# Reading a Nanobody Interface, One Replacement at a Time

The target is the phosphotransferase system EIIB component type 2/3 domain-containing protein from Erysipelotrichaceae.

Target sequence: MKTIEIRFVCMGGVHATIFKEKLQSLMKDKERCIIKMCSPQDVIPCDLIVLLPMLAYRKKDLEKFVRKNEYIIPLDHYIYSSLQPDLFLSNLEILVDDILHSALT

Starting nanobody, the first baseline: EVQLVESGGGVVQPGGSLRLSCVASRIIVSLNIMAWYRQTPGNQRDWLATILPDGKINYADSVKGRFTVSRDNAKNTVYLQMNSLRPEDTALYYCRDGQTGYWGQGTLVTVSS

Every structure and every verdict on binding below is computed; nothing here has been measured at the bench.

## 1. Lys56→Pro

Numbering runs straight along each chain. In the nanobody's CDR2, Lys56 lies against Glu70, a loop residue of the target. Put proline there instead. Claim: the new candidate and the baseline bind about equally. True or false?

False; the candidate is predicted to bind better, and it becomes the baseline. Yet Pro56 makes only slight contact with the target's Glu70, less than lysine did. The contacts don't explain the gain.

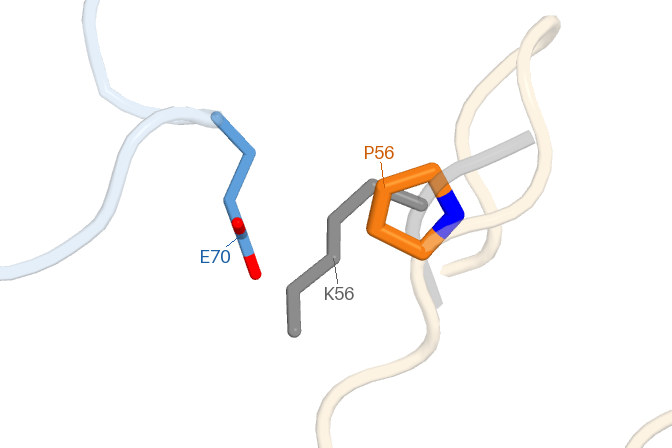
Lys56→Pro beside the target's Glu70, with the old side chain gray, the new one orange and the target blue. Dashes in these pictures mark polar contacts in a single prediction; the text follows the consensus of the predictions, so the two can differ.

## 2. Gly98→Asn

Gly98 sits in the binder's CDR3 and bonds through its backbone to Asn91, on a helix of the target. Asparagine adds a polar side chain. Does that damage binding?

It does, and the predicted loss is large; the baseline stays. The model finds no pose for this candidate that it can trust, so there are no new contacts to read. A likely reason is size: glycine has no side chain, and there may be no room for one.

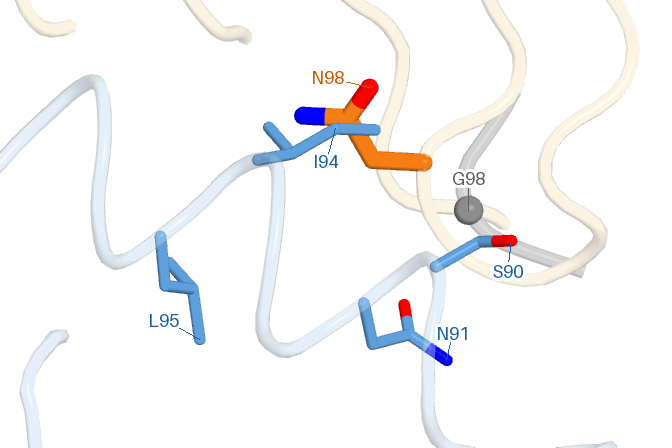
Gly98→Asn laid onto the earlier design's pose, near the target's Ser90, Asn91, Ile94 and Leu95.

## 3. Ile33→Leu

In CDR1, the binder's Ile33 rests on Asn91, Ile94 and Leu95 of the target's helix. Leucine is the replacement. If this candidate were built, would it beat the baseline?

Probably not; the two are predicted to come out about even, and the baseline is kept. Leu33 still covers the target's Ile94 and Leu95, though it lets go of Asn91. Both side chains are greasy and equal in size, which probably explains the tie.

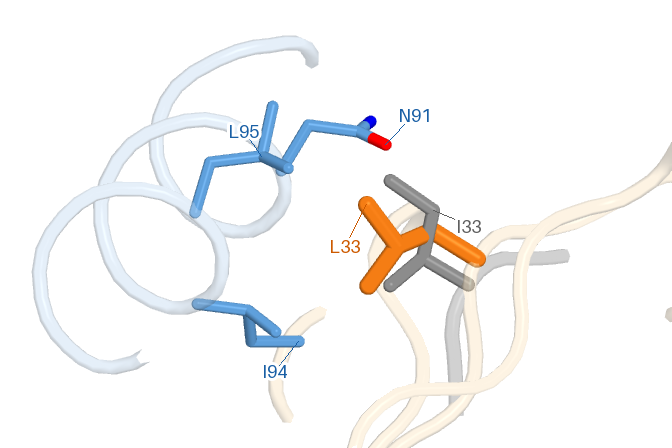
Ile33→Leu with the target's Asn91, Ile94 and Leu95.

## 4. Asp97→Phe/Thr100→Gln

Two CDR3 residues change together. The binder's Asp97 only grazes the target's Ser90 and Ile94, and Thr100 only grazes Ser90. Is the double candidate an upgrade or a downgrade?

A downgrade, by prediction, so the baseline stands. Gln100 gains a backbone-to-backbone bond with the target's Leu87 and leans on it, and Pro56 now rests on Glu70. Phe97, however, still only grazes its neighbors, and Gly98 loses one of its backbone bonds to Asn91. Perhaps a large aromatic with so little to touch is poorly spent, but the pair can't be separated.

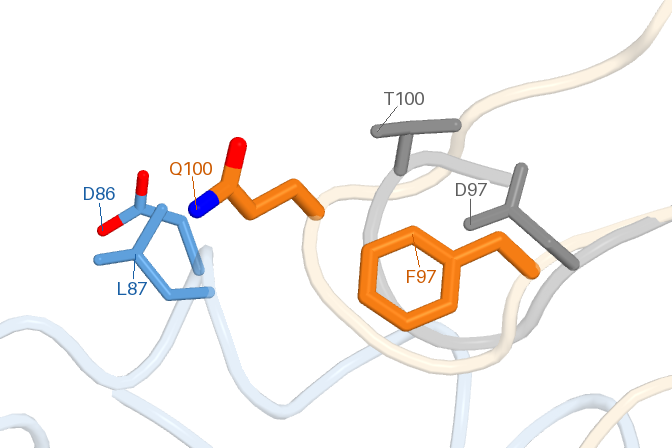
Asp97→Phe/Thr100→Gln with the target's Asp86 and Leu87.

## 5. Ala35→Pro/Gly98→Ile

Ala35, in CDR1, touches the target's Ile94; Gly98 holds its backbone bonds to Asn91. Both are replaced. True or false: this candidate and the baseline bind about equally?

False; the candidate is predicted to bind far worse, and the baseline remains. Again no dependable pose emerges. Bulk at position 98 is a plausible culprit, since asparagine alone fails there too, but proline at 35 may share the blame.

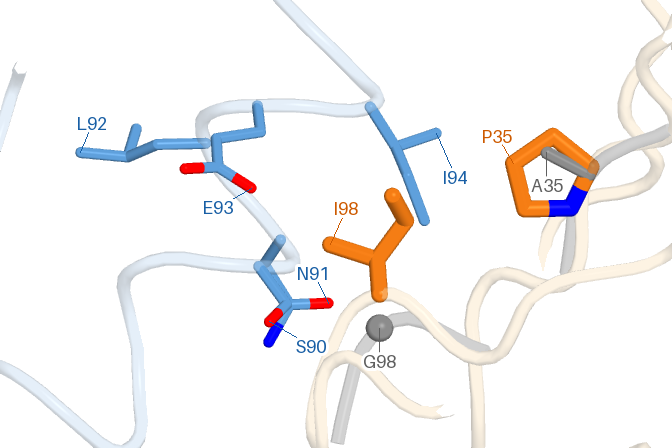
Ala35→Pro/Gly98→Ile laid onto the earlier design's pose, near the target's Ser90, Asn91, Leu92, Glu93 and Ile94.

## 6. Ala35→Val/Pro56→Ile

Here Ala35, against the target's Ile94, becomes valine, while Pro56, lightly touching Glu70, becomes isoleucine. Is binding damaged?

Yes, severely, according to the prediction, and the baseline is unchanged. The model can't settle on a pose, so no contacts show why. Both new side chains are bulkier than the ones they replace, or comparably greasy, and nothing here tells us which one hurts.

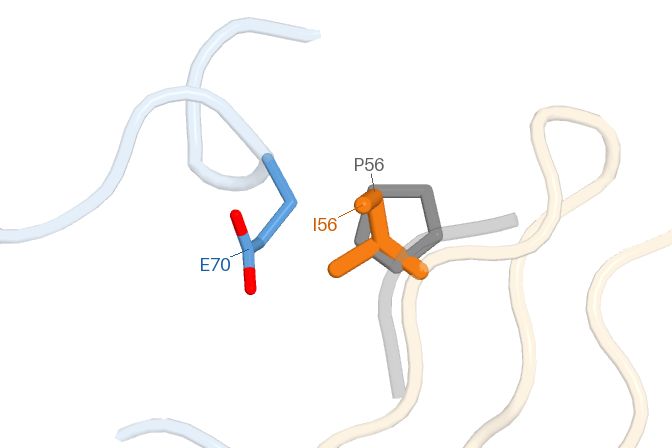
Pro56→Ile laid onto the earlier design's pose, near the target's Glu70.

## 7. Thr50→Ile/Leu52→Arg

Both positions are in CDR2. Thr50 hydrogen-bonds to the target's Asp98, and Leu52 lies on Glu70. Would the double candidate beat the baseline?

Most likely, yes: it is predicted to bind better and becomes the new baseline. Ile50 now rests on the target's Ile94 and Asp98. Arg52 keeps touching Glu70 and forms a salt bridge with Asp98, while Pro56 settles onto Glu70. A positive charge suits this acidic patch, a likely part of the gain, though the two replacements arrive together.

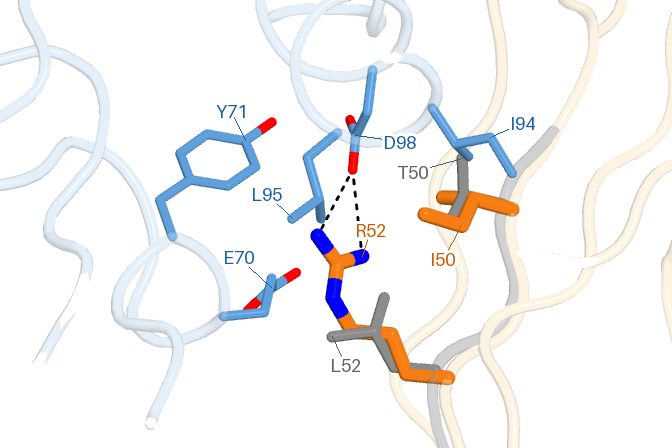
Thr50→Ile/Leu52→Arg with the target's Glu70, Tyr71, Ile94, Leu95 and Asp98.

## 8. Ile33→Leu/Pro56→Lys/Ile57→Thr

The binder's Ile33 covers the target's Asn91, Ile94 and Leu95, Pro56 rests on Glu70, and Ile57 has no steady contact. Does changing all three make an upgrade or a downgrade?

A steep downgrade, by prediction; the baseline is retained. Lys56 does form a salt bridge with the target's Glu70, but Leu33 loses Ile94, and Asn58 trades its bonds to Lys68 and Glu70 for one to Ser102. One new charge pair evidently doesn't make up for the rest. Leucine at 33 is harmless alone, so suspicion shifts to the other two, without proof.

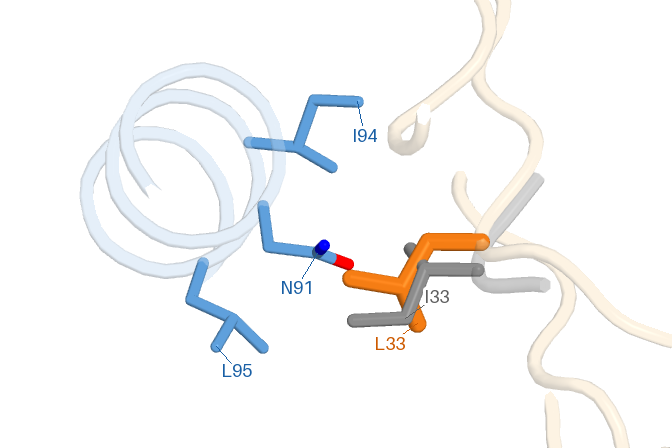
Ile33→Leu with the target's Asn91, Ile94 and Leu95.

## 9. Arg52→Phe/Gly98→Ala

Arg52 touches the target's Glu70 and pairs with Asp98; Gly98 keeps its backbone bonds to Asn91. Claim: replacing both leaves binding about equal. True or false?

False; the candidate is predicted to bind far worse, and the baseline holds. Phe52 lies on the target's Glu70 and Leu95, but an uncharged ring can't replace the salt bridge. Ala98 still bonds to Asn91 through its backbone, so the loss of arginine's charge is one likely cause, not a proven one.

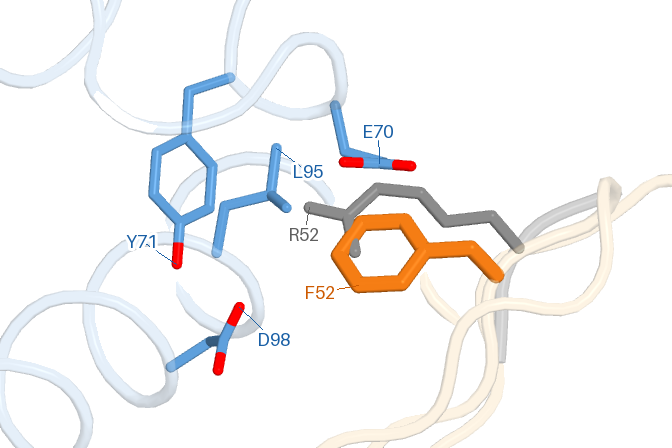
Arg52→Phe with the target's Glu70, Tyr71, Leu95 and Asp98.

## 10. Gln99→Tyr

Gln99, in CDR3, only skims the target's Leu87 and Asn91. Does a tyrosine here damage binding?

It does; binding is predicted to weaken, and the baseline stays. Tyr99 reaches Ile79 as well, but no contact is firm. Meanwhile Arg52 and Pro56 both come away from the target's Glu70. The likely cost is that lost CDR2 contact, poorly repaid by the larger ring.

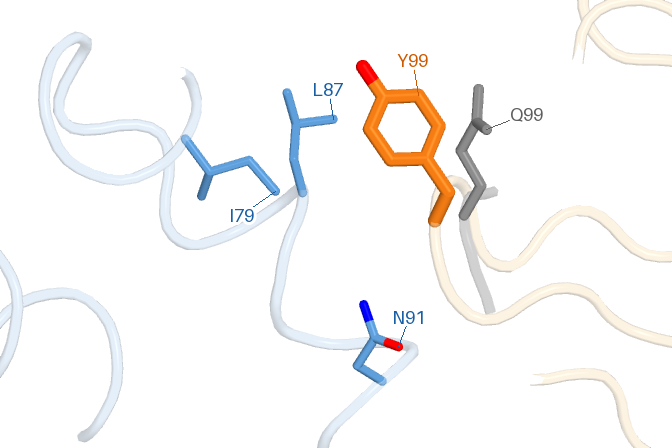
Gln99→Tyr with the target's Ile79, Leu87 and Asn91.

## 11. Thr100→Ser

Thr100 makes a backbone hydrogen bond to the target's Ser90. Would serine in its place beat the baseline?

Probably not; the two are predicted to be about even, and the baseline is kept. Ser100 merely brushes Ser90, and Lys64 loses its contact with the target's Ala103. Since both side chains are small and polar, a near tie is unsurprising.

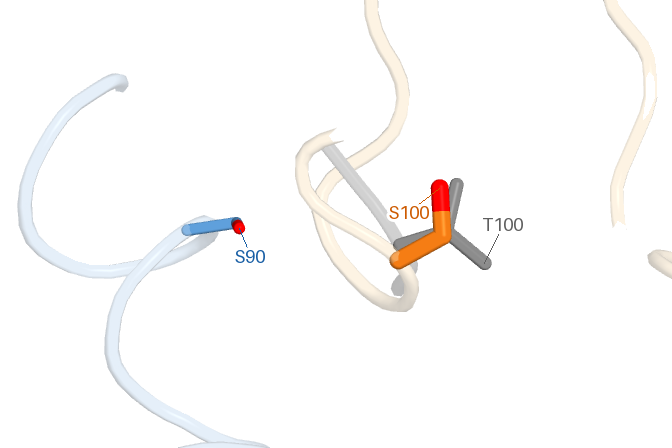
Thr100→Ser with the target's Ser90.

## 12. Ile50→Thr/Gln99→Tyr/Thr100→Ser

Now three at once. Ile50 rests on the target's Ile94 and Asp98, Gln99 skims Leu87 and Asn91, and Thr100 bonds through its backbone to Ser90. Upgrade or downgrade?

An upgrade, by prediction, and the new baseline. Thr50 touches the target's Ile94 and hydrogen-bonds to Asp98, Tyr99 now sits firmly on Ile79, and Asp54 gains a salt bridge with Lys59. Tyrosine alone weakens the previous baseline and serine alone leaves it level, so the polar threonine probably matters, perhaps by working with Tyr99.

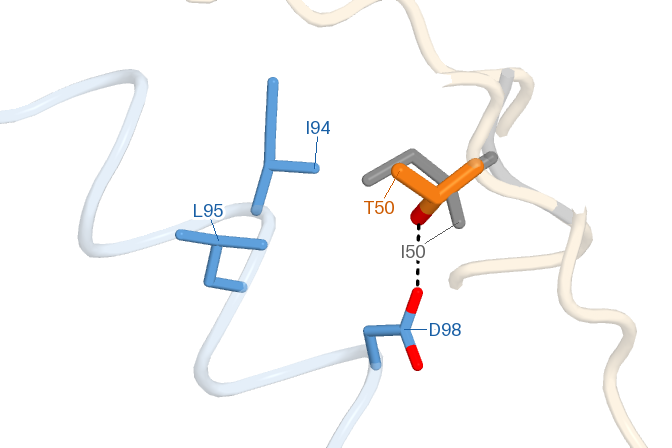
Ile50→Thr with the target's Ile94, Leu95 and Asp98.

## 13. Tyr59→Gly/Arg96→Lys

Tyr59, in CDR2, shares a backbone-to-backbone bond with the target's Ala103. Arg96, in CDR3, touches Ser90, Glu93 and Ile94 and forms a salt bridge with Glu93. True or false: replacing both leaves binding about equal?

False; the candidate is predicted to bind worse, and the baseline stays. Lys96 keeps the salt bridge but loses Ser90, while Gly59 only grazes the target's His101, Ser102 and Ala103. The charge survives, so the loss probably lies in the reduced contact, from either change or both.

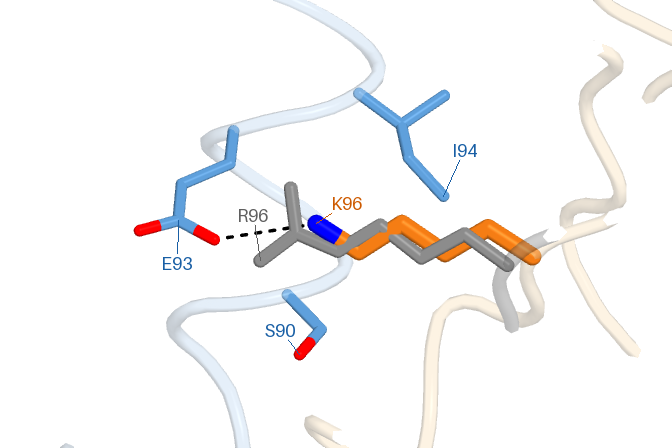
Arg96→Lys with the target's Ser90, Glu93 and Ile94.

## 14. Pro56→Ala

Pro56 rests on the target's Glu70. Does trimming it to alanine damage binding?

It does; binding is predicted to suffer, and the baseline is unchanged. Ala56 has no steady contact with the target. It is the smaller side chain, and probably too short to cover Glu70.

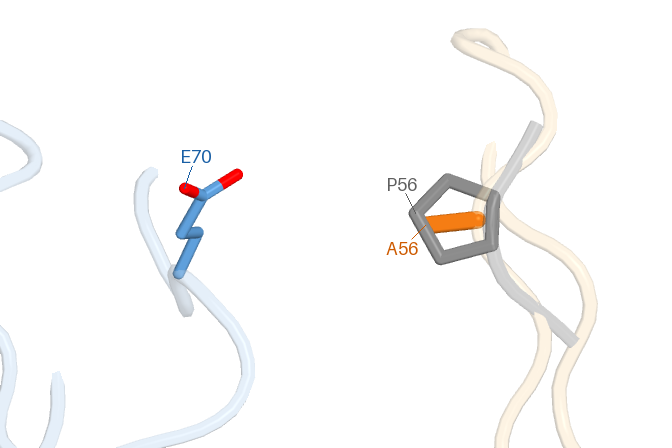
Pro56→Ala with the target's Glu70.

## 15. Tyr59→Met/Ser100→Val

Tyr59 holds its backbone bond to the target's Ala103, and Ser100 brushes Ser90. Would a candidate with methionine and valine here beat the baseline?

Probably not; it is predicted to fall far short, and the baseline stands. Met59 has no steady contact, Val100 still only brushes Ser90, and Lys64 loses its bond to the backbone of the target's Thr105. The likely cost is this loosened edge around Ala103, though valine's part can't be excluded.

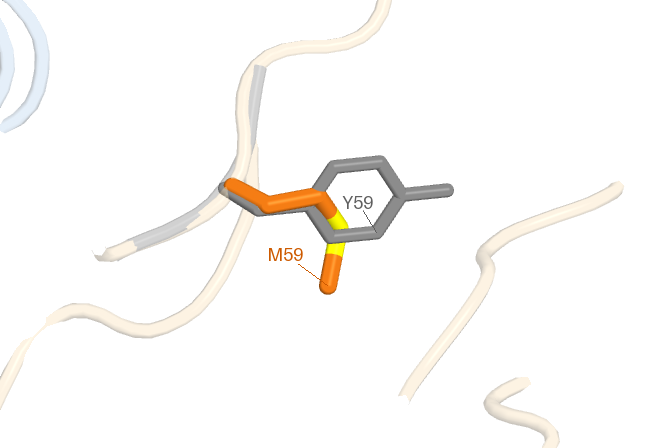
Tyr59→Met, with no target residue close enough to be drawn.

## 16. Gly101→Pro

Gly101, at the end of CDR3, makes a backbone hydrogen bond to the target's Ser90. Is proline an upgrade or a downgrade?

Neither; it is predicted to be a sideways move, and the baseline is kept. Pro101 only brushes Ser90 and the bond is gone, which suggests that this bond contributes little.

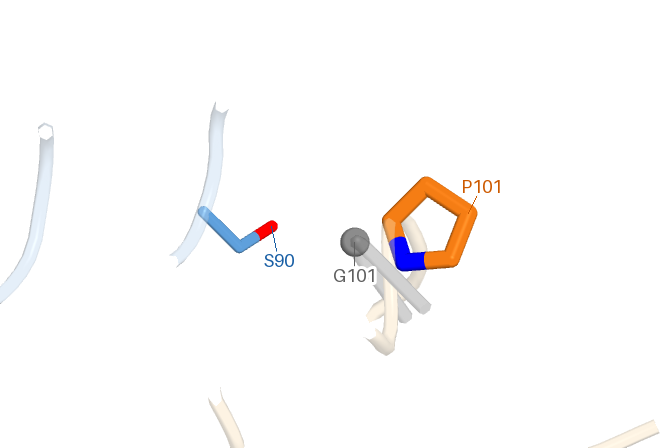
Gly101→Pro with the target's Ser90.

## 17. Ala35→Leu/Arg52→Asn/Gly101→Tyr

Ala35 touches the target's Ile94, Arg52 forms a salt bridge with Glu70 and bonds to its backbone, and Gly101 bonds to Ser90. Claim: replacing all three leaves binding about equal. True or false?

False; the candidate is predicted to bind far worse, and the baseline remains. No reliable pose appears, so the contacts can't assign blame. Losing arginine's charge and adding bulk at 35 and 101 are all possible causes.

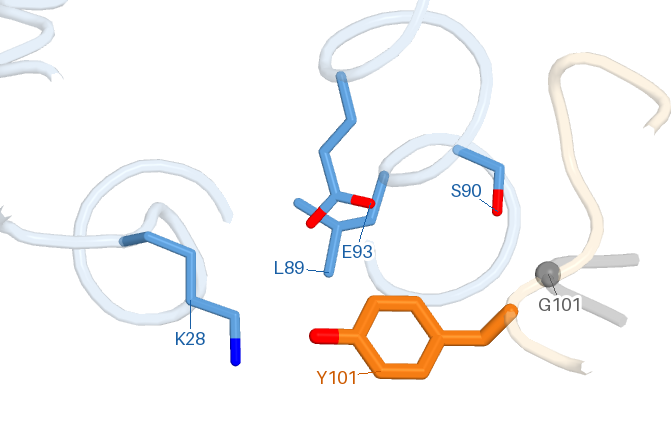
Gly101→Tyr laid onto the earlier design's pose, near the target's Lys28, Leu89, Ser90 and Glu93.

## 18. Pro56→Arg/Tyr99→Arg

Pro56 rests on the target's Glu70, and Tyr99 on Ile79. Do two arginines damage binding?

They do; binding is predicted to weaken, and the baseline holds. Arg56 gains a salt bridge with Glu70 and a hydrogen bond to Asn69, but Arg99 only grazes Leu87 and Ser90. The Asp54 to Lys59 salt bridge disappears too. A charged side chain is probably a poor substitute for an aromatic ring on greasy Ile79, though the pair is untested separately.

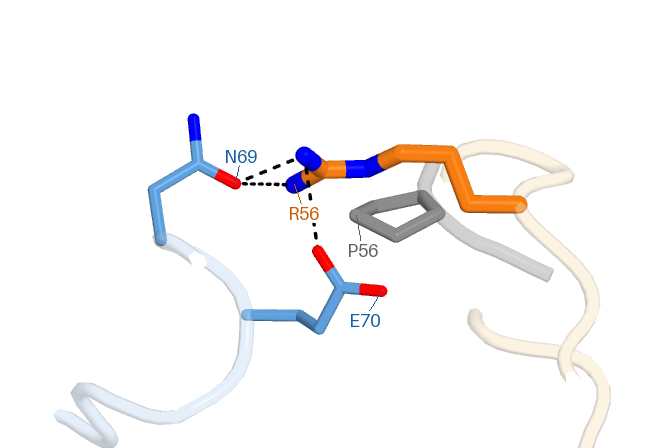
Pro56→Arg with the target's Asn69 and Glu70.

## What this target wants from a binder

The best design overall is the candidate from question 12, predicted to bind far better than the starting nanobody. It differs by Leu52→Arg, Lys56→Pro, Gln99→Tyr and Thr100→Ser.

Final design: EVQLVESGGGVVQPGGSLRLSCVASRIIVSLNIMAWYRQTPGNQRDWLATIRPDGPINYADSVKGRFTVSRDNAKNTVYLQMNSLRPEDTALYYCRDGYSGYWGQGTLVTVSS

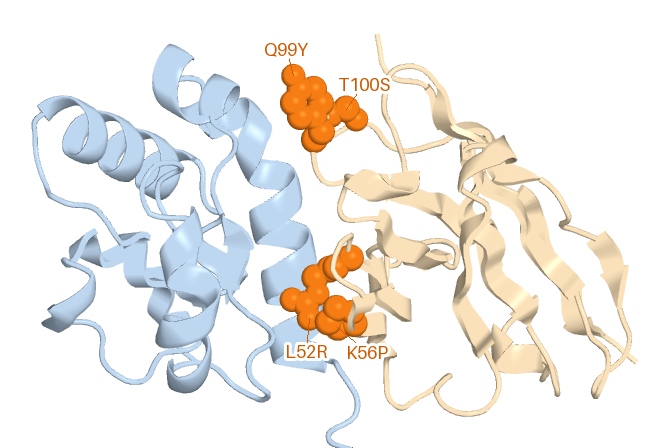
The whole final complex, target pale blue and binder pale orange, with the side chains that differ from the start as orange spheres.

The predictions favor glycine at 98, bonded by its backbone to the target's Asn91: asparagine fails there alone, and isoleucine and alanine fail in company. They favor a small alanine at 35 against Ile94, though every larger residue there was tested alongside other changes. At 33, isoleucine and leucine serve equally.

In CDR2, proline at 56 beats lysine and alanine in single tests; a salt bridge to Glu70 doesn't rescue lysine or arginine in combinations. Arginine at 52 suits acidic Glu70 and Asp98, and both designs that remove it lose badly, though never by that change alone. Threonine at 50 appears to pair well with tyrosine at 99, which reaches Ile79; tyrosine without it does worse.

Keep Arg96 for Glu93 and Tyr59 beside Ala103, with the caution that their replacements were tested only in pairs. Position 100 accepts threonine or serine, and 101 accepts glycine or proline. What to avoid, on these predictions, is bulk at 98, probably bulk at 35, and trust in a new charge pair that costs contacts elsewhere.